# Shaping a nanobody against an Arthrobacter Hpt domain-containing protein

The target is an Hpt domain-containing protein from Arthrobacter.

Target sequence: MQQPILDRAAFSRLVTNLGSFERAASAVSDFTFRLDERILLIEHTVDGSDDHAWRSAVQGLRTAAATAGAGRIAATAAMLLEPGARDAHTARGLIDQLRSDGRVFTLAHSALREELAFASELTSRRRP

Starting nanobody, numbered sequentially along its chain: EVQLVESGGGLVQAGGSLRLSCVASGITISNHRLAWYRQPPGNERDWVATIEGDVTVYADSVKGRFTVSRDNAKNTLYLQMNSLEPEDTATYYCWDSNRKIWGQGTLVTVSS

Modelled complex:
Amino acid sequence: MQQPILDRAAFSRLVTNLGSFERAASAVSDFTFRLDERILLIEHTVDGSDDHAWRSAVQGLRTAAATAGAGRIAATAAMLLEPGARDAHTARGLIDQLRSDGRVFTLAHSALREELAFASELTSRRRP
Amino acid sequence: EVQLVESGGGLVQAGGSLRLSCVASGITISNHRLAWYRQPPGNERDWVATIEGDVTVYADSVKGRFTVSRDNAKNTLYLQMNSLEPEDTATYYCWDSNRKIWGQGTLVTVSS
């Protein structure tokens, strides 16, 4: 089953868990802000000799992505943890996919925030 | 004067195609986050698609049928609409998220 780029149910859970839309949106924005750093760490560690550092970097991305509702990114990170995925060709392809999906997720989240802001403005204007 | 002007709307039969344009003047939109919204008759404005750089995202209802694109040389945003359905009937608006401005809208009517 293909995971969504943006899991709206996960974002709704984040709103509930953090107590506000603004806190959930900020948490997701923090994820997107740090995404390039996480991908660079994976790239740095994939060629290195420290398997634990590499697996820890990938697991960190997987967990952060799942929490943020970036289901496809989380699924790709899970593929990087599979036996044989650390092969240079395979890992490069999956890392390129993480970068591409990261850009799509970031824009999808921005569009969702903007859509919801417009809906909130219309609701407020109805009251008078 | 800074404005966005939509064009290309009209009457089209179900299954047909239409291409909308949104020409910007007074600003350069080449690196902006731009969106299409639509407002069906008697309903609220709904998000359709967003583009920023080379990245595009679409509402589920139009994914696979609509394509957003930009021609930086013409300072123009496009919406290619294929496989049109009566539910696509709406006034279509372009939105520049960086400048917080709307176009005037262009009406698309899809007949059965």

All structures and binding effects described here are inferred by computation, not observed in experiments.

## CDR2 and the target helix around L107

The first mutant is T50->Y, in the binder's CDR2, where threonine rests against the target's L107. When it is modeled, the complex is strongly destabilized, and the nanobody has no reliable placement on the target. A likely reason is that the tyrosine ring needs much more room than threonine occupies.

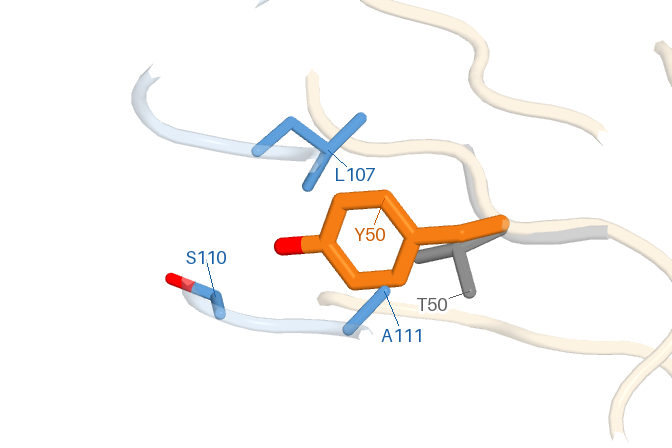
T50->Y overlaid on the earlier design's pose, with the old side chain gray, the new one orange, and target residues L107, S110 and A111 blue. Here and below, any dashes link polar atoms that lie close in one sampled model; the text follows the consensus of the predictions, so the two can differ.

N31->E + E52->D alters a CDR1 residue with no lasting target contact and shortens a CDR2 side chain that touches the target's L107. This mutant is predicted to be far less able to bind than the starting design, and its position on the target is uncertain. Aspartate may reach the leucine poorly, or the added negative charge may be unwelcome, but the two effects cannot be separated.

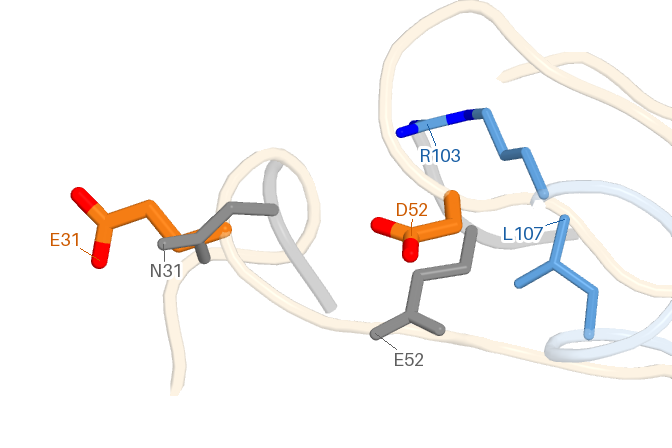
N31->E + E52->D, with target residues R103 and L107.

T50->D + I51->L changes two neighbors: the threonine that lies against the target's L107 and an isoleucine that only grazes it. Introduced into the starting design, the pair is a large setback for predicted binding, and no dependable complex emerges. Burying aspartate's charge beside a leucine could be costly, although the replacement at 51 may contribute.

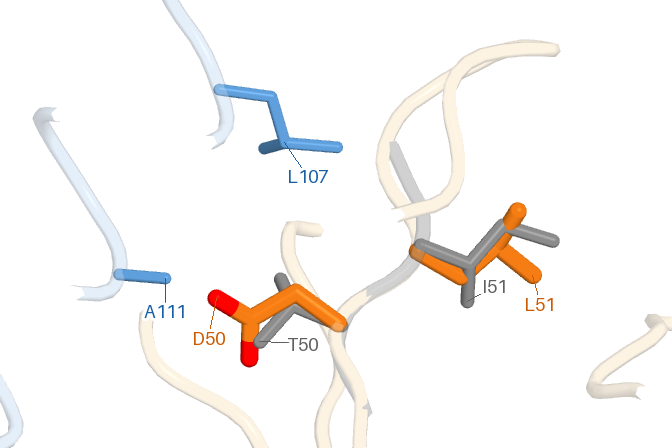
T50->D + I51->L overlaid on the earlier design's pose, with target residues L107 and A111.

E52->Q turns the glutamate beside the target's L107 into an amide of nearly the same shape. The computed outcome, relative to the starting design, is a gain, and this mutant becomes the best design so far. Q52 keeps the leucine contact, and the binder's R33 gains a salt bridge to the target's E114. A neutral side chain probably sits more easily against a hydrophobic one, and removing the negative charge may also free R33 to pair with the target.

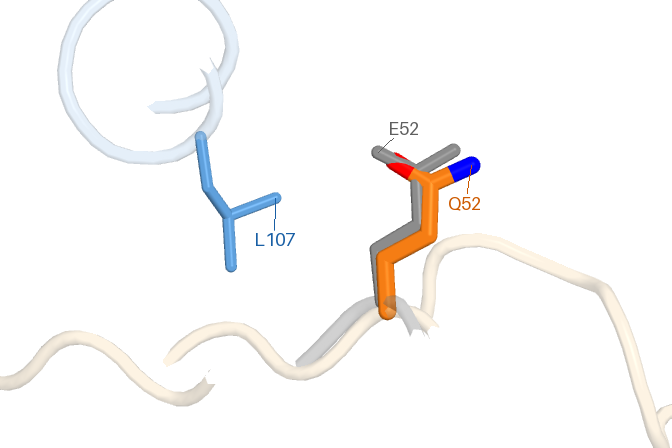
E52->Q, with target residue L107.

With Q52 carried forward, V57->T replaces a CDR2 valine that contacts the target's L107 and A108. In the model, the complex is greatly destabilized and has no well-defined arrangement. Threonine is about the size of valine but has a hydroxyl in place of a methyl group. That suggests a problem of polarity, since a hydroxyl here could lose its water without finding a hydrogen-bond partner.

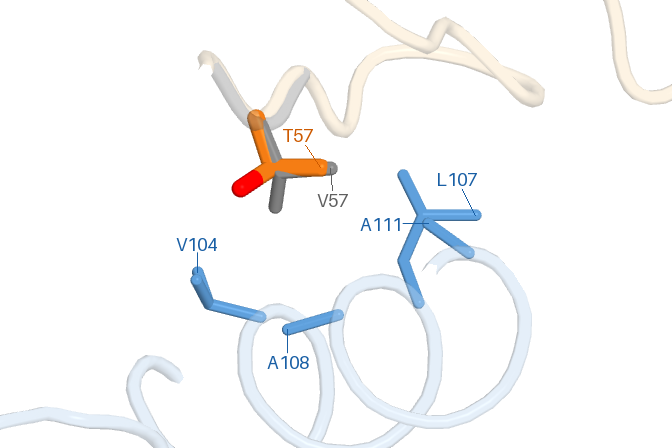
V57->T overlaid on the earlier design's pose, with target residues V104, L107, A108 and A111.

V55->L + V57->I enlarges two CDR2 valines. The first lies against the target's R103, V104 and L107, and the second against its L107 and A108. The mutant is expected to bind far less well than the best design so far, and its contacts cannot be assigned. Both side chains remain hydrophobic, so crowding at one or both sites is a plausible cause.

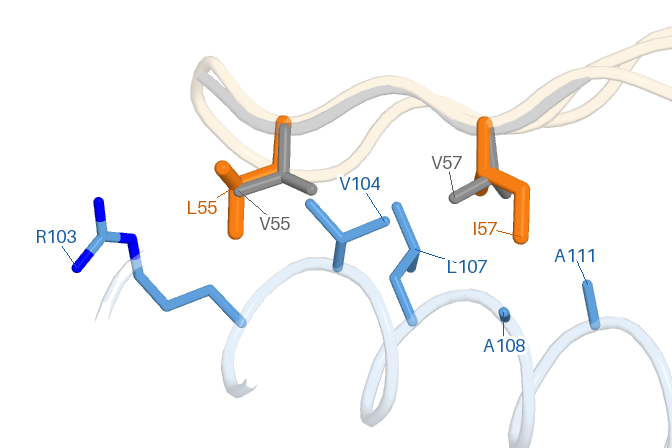
V55->L + V57->I overlaid on the earlier design's pose, with target residues R103, V104, L107, A108 and A111.

T50->K puts a long, positively charged side chain where threonine meets the target's L107. It is a major setback for modeled binding, leaving no trustworthy pose. Read alongside the tyrosine and aspartate mutants, it suggests that this site suits a small, uncharged residue.

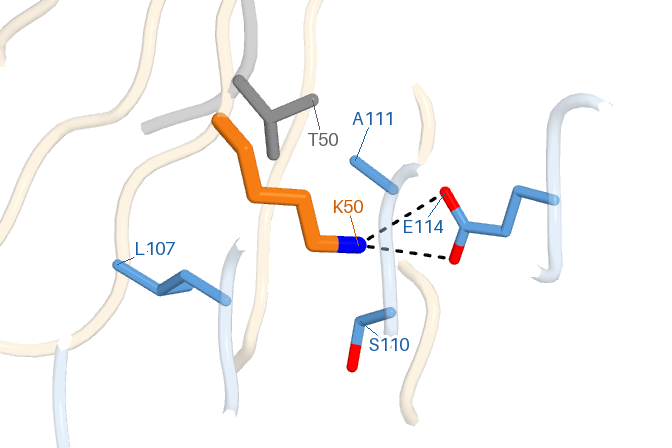
T50->K, with target residues L107, S110, A111 and E114.

V57->F + S97->R changes the valine over the target's L107 and A108, along with a CDR3 serine that hydrogen-bonds to the target's E114. Against the best design so far, the predicted outcome is a heavy loss, with no settled binding geometry. Arginine could in principle pair with the glutamate, but both new side chains are much larger than the old ones, and either might obstruct the fit.

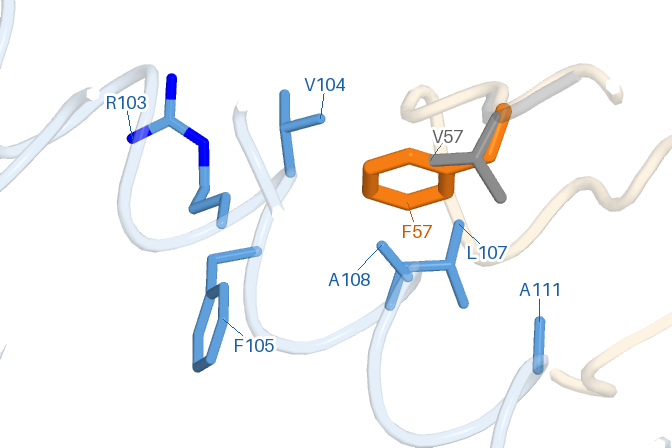
V57->F overlaid on the earlier design's pose, with target residues including V104, L107, A108 and A111.

V57->I, now on its own, adds a single carbon to the side chain touching the target's L107 and A108. Modeling it gives a sharply destabilized complex whose arrangement is unclear. This replacement could therefore account for the earlier V55->L + V57->I result by itself. With both isoleucine and threonine disfavored, position 57 appears to need valine's size as well as its nonpolar surface.

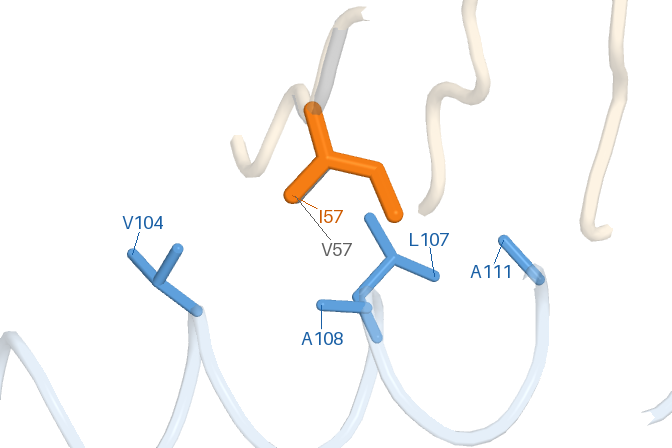
V57->I overlaid on the earlier design's pose, with target residues V104, L107, A108 and A111.

## The outer loop positions and the patch at target E114 and F118

T28->D + R99->S changes residues in CDR1 and CDR3, neither of which touches the target consistently. The mutant is predicted to be much less able to bind, and it cannot be placed with confidence. The contacts do not explain this. Both replacements make the binder more negative, which might matter near the target's E114 and E115, but that is conjecture.

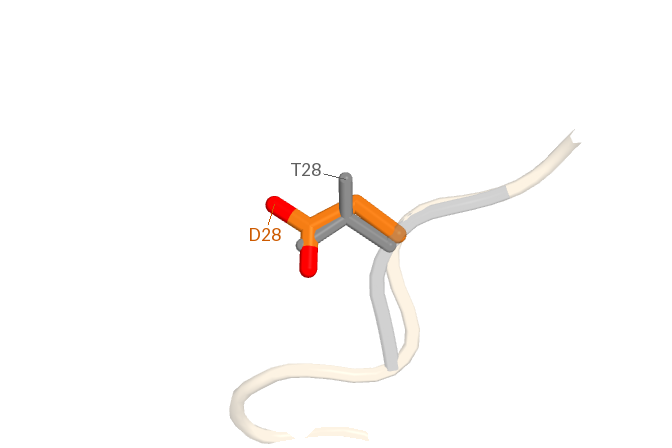
T28->D overlaid on the earlier design's pose, with no target residue near enough to be drawn.

S97->D replaces the CDR3 serine that hydrogen-bonds to the target's E114. Introduced into the best design so far, it is a severe setback for computed binding, and no clear interface remains to inspect. Serine's hydroxyl can donate a hydrogen bond to glutamate, whereas aspartate's charged side chain cannot and would probably repel it.

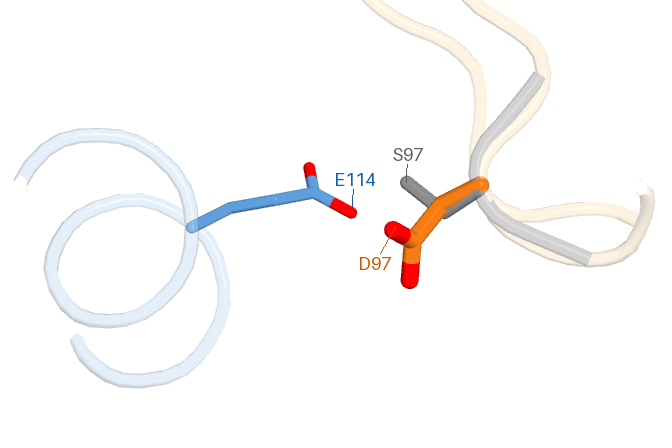
S97->D overlaid on the earlier design's pose, with target residue E114.

W95->N exchanges a CDR3 tryptophan that hydrogen-bonds to the target's E114 and lies against both that residue and F118. The modeled outcome is a large loss, with the nanobody's position left uncertain. Asparagine can also donate hydrogen bonds, but it probably lacks the reach and broad surface that let tryptophan serve both target residues.

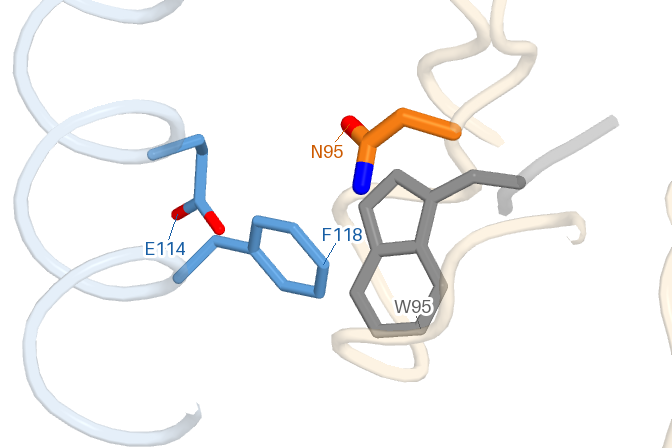
W95->N, with target residues E114 and F118.

## The loops along target L107, S110 and E114

Q52->H puts a ring in place of the flexible glutamine next to the target's L107. When this is modeled, the complex is strongly destabilized and no convincing pose is found. Histidine is usually neutral too, so the absence of a negative charge seems insufficient here. Glutamine's length and flexibility may matter as well.

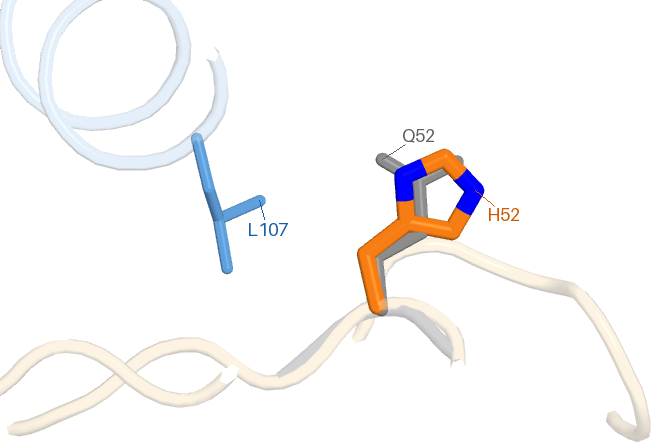
Q52->H overlaid on the earlier design's pose, with target residue L107.

R33->Q + N98->Q replaces the CDR1 arginine that touches the target's L107 and S110 and forms the salt bridge with E114, together with a CDR3 asparagine that has no persistent contact. This mutant is predicted to be better able to bind, and it becomes the best design so far, with both replacements carried forward beside Q52.

The salt bridge is gone, but Q33 still lies against the target's L107 and now hydrogen-bonds to its S110. The binder's T50 also gains a contact with the target's A111, while Q98 finds no steady partner. The smaller residue at 33 may let the nanobody settle closer to the helix, which could outweigh a salt bridge. Neither replacement is tested alone, however, so the credit belongs to the pair.

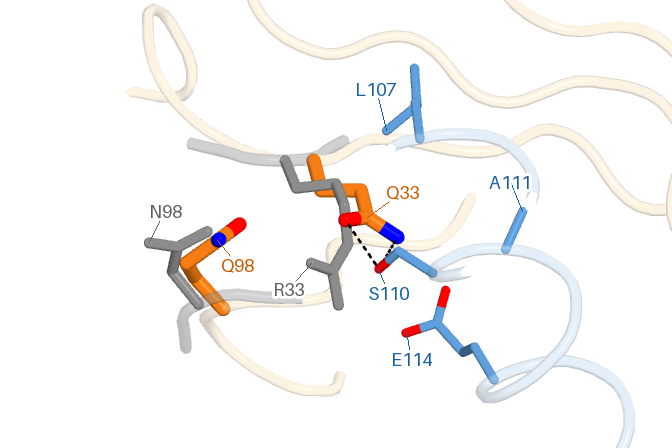
R33->Q + N98->Q, with target residues L107, S110, A111 and E114.

I51->P + V55->L changes the isoleucine that skims the target's L107 and the valine that meets its R103, V104 and L107. The combination is a large setback for predicted binding and yields no reliable arrangement. Proline restricts the backbone and removes an amide hydrogen, so it may distort CDR2. Leucine may also crowd the helix, and either could be responsible.

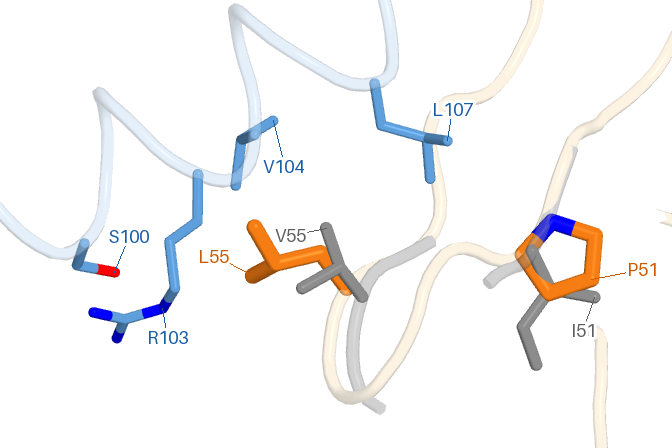
I51->P + V55->L overlaid on the earlier design's pose, with target residues S100, R103, V104 and L107.

I51->G + S97->K removes the side chain of that same isoleucine and replaces the serine bonded to the target's E114. Compared with the best design so far, the computed outcome is a loss, though less severe than the earlier ones. G51 still only brushes the target's L107. K97 hydrogen-bonds to the target's S110 and lies against E114 without forming a salt bridge. Losing serine's bond to the glutamate may be the cost, or glycine may loosen CDR2. Notice that bringing opposite charges together does not guarantee that they pair.

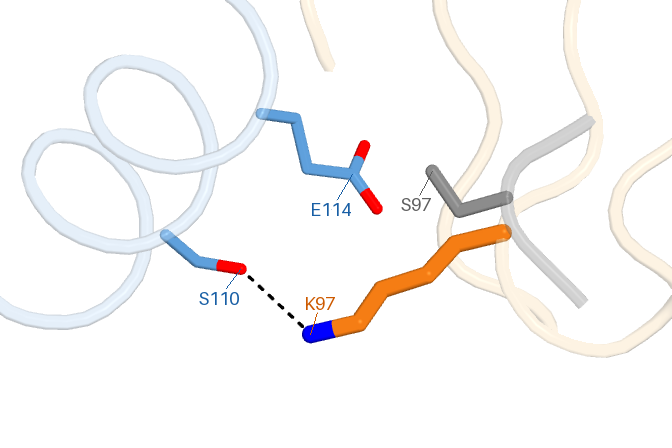
S97->K, with target residues S110 and E114.

Q33->I + V55->T replaces the glutamine that touches the target's L107 and bonds to S110, and the valine against the target's R103, V104 and L107. The modeled complex is greatly destabilized, and its contacts are too uncertain to read. Isoleucine's side chain cannot make glutamine's hydrogen bond, while threonine brings a hydroxyl into a largely nonpolar contact. Either mismatch could explain the result.

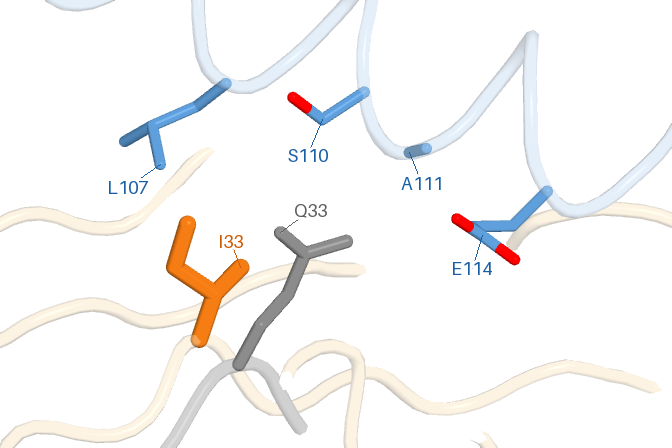
Q33->I, with target residues L107, S110, A111 and E114.

T50->I + W95->G alters the threonine now touching the target's L107 and A111, and the tryptophan that engages its E114 and F118. The mutant is expected to be far less able to bind and has no dependable position on the target. Given the W95->N result, losing the tryptophan may be enough, so this says little about isoleucine at 50.

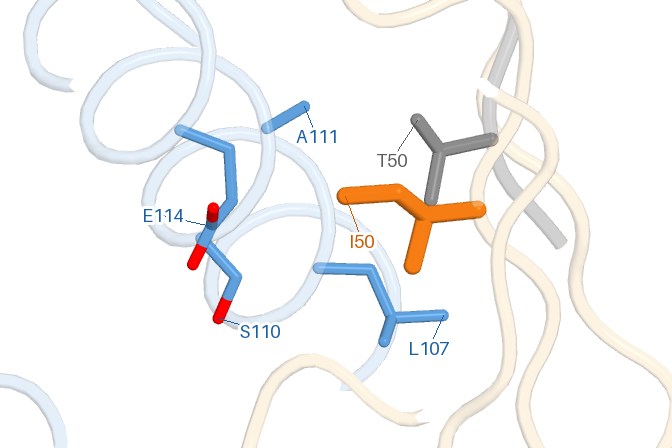
T50->I, with target residues L107, S110, A111 and E114.

## The whole interface

The best design overall carries R33->Q + E52->Q + N98->Q. It is predicted to bind far better than the starting nanobody, although confidence in its modeled interface is only moderate.

Final sequence: EVQLVESGGGLVQAGGSLRLSCVASGITISNHQLAWYRQPPGNERDWVATIQGDVTVYADSVKGRFTVSRDNAKNTLYLQMNSLEPEDTATYYCWDSQRKIWGQGTLVTVSS

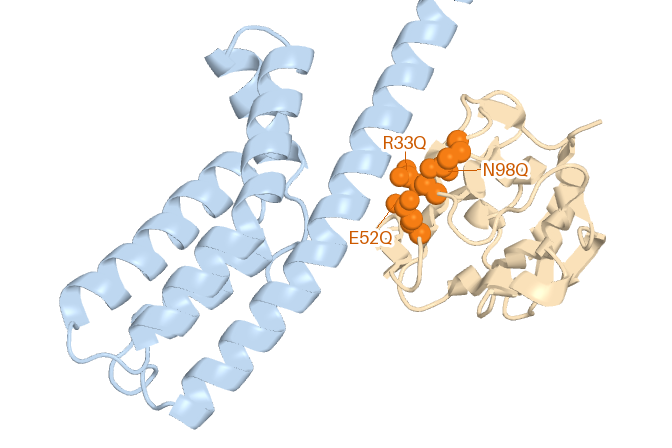
The whole final complex, with the target pale blue, the binder pale orange, and the side chains from R33->Q + E52->Q + N98->Q as orange spheres.

The predictions favor a binder that fits closely along the target's helical surface from R103 to F118. Around the target's L107, they favor compact, uncharged CDR2 side chains: threonine at 50, valine at 57 and, on weaker evidence from paired replacements, valine at 55. Glutamine is preferred to glutamate or histidine at binder position 52. Glutamine at 33, introduced together with Q98, supplies a hydrogen bond to the target's S110.

Farther along, the predictions favor neutral hydrogen-bond donors for the target's E114, provided by the binder's S97 and W95, with the tryptophan also covering the target's F118. The framework aromatics Y37 and W102 meet that same phenylalanine, and the binder's W47 rests on the target's A111 and E115, though no mutant tests these framework positions.

The modeled results argue against bulk or charge at binder position 50, a larger or more polar residue at 57, a small residue at 95 and an acid at 97. They also call for care at loop positions that make no steady contact, since replacements there can still carry a large predicted cost.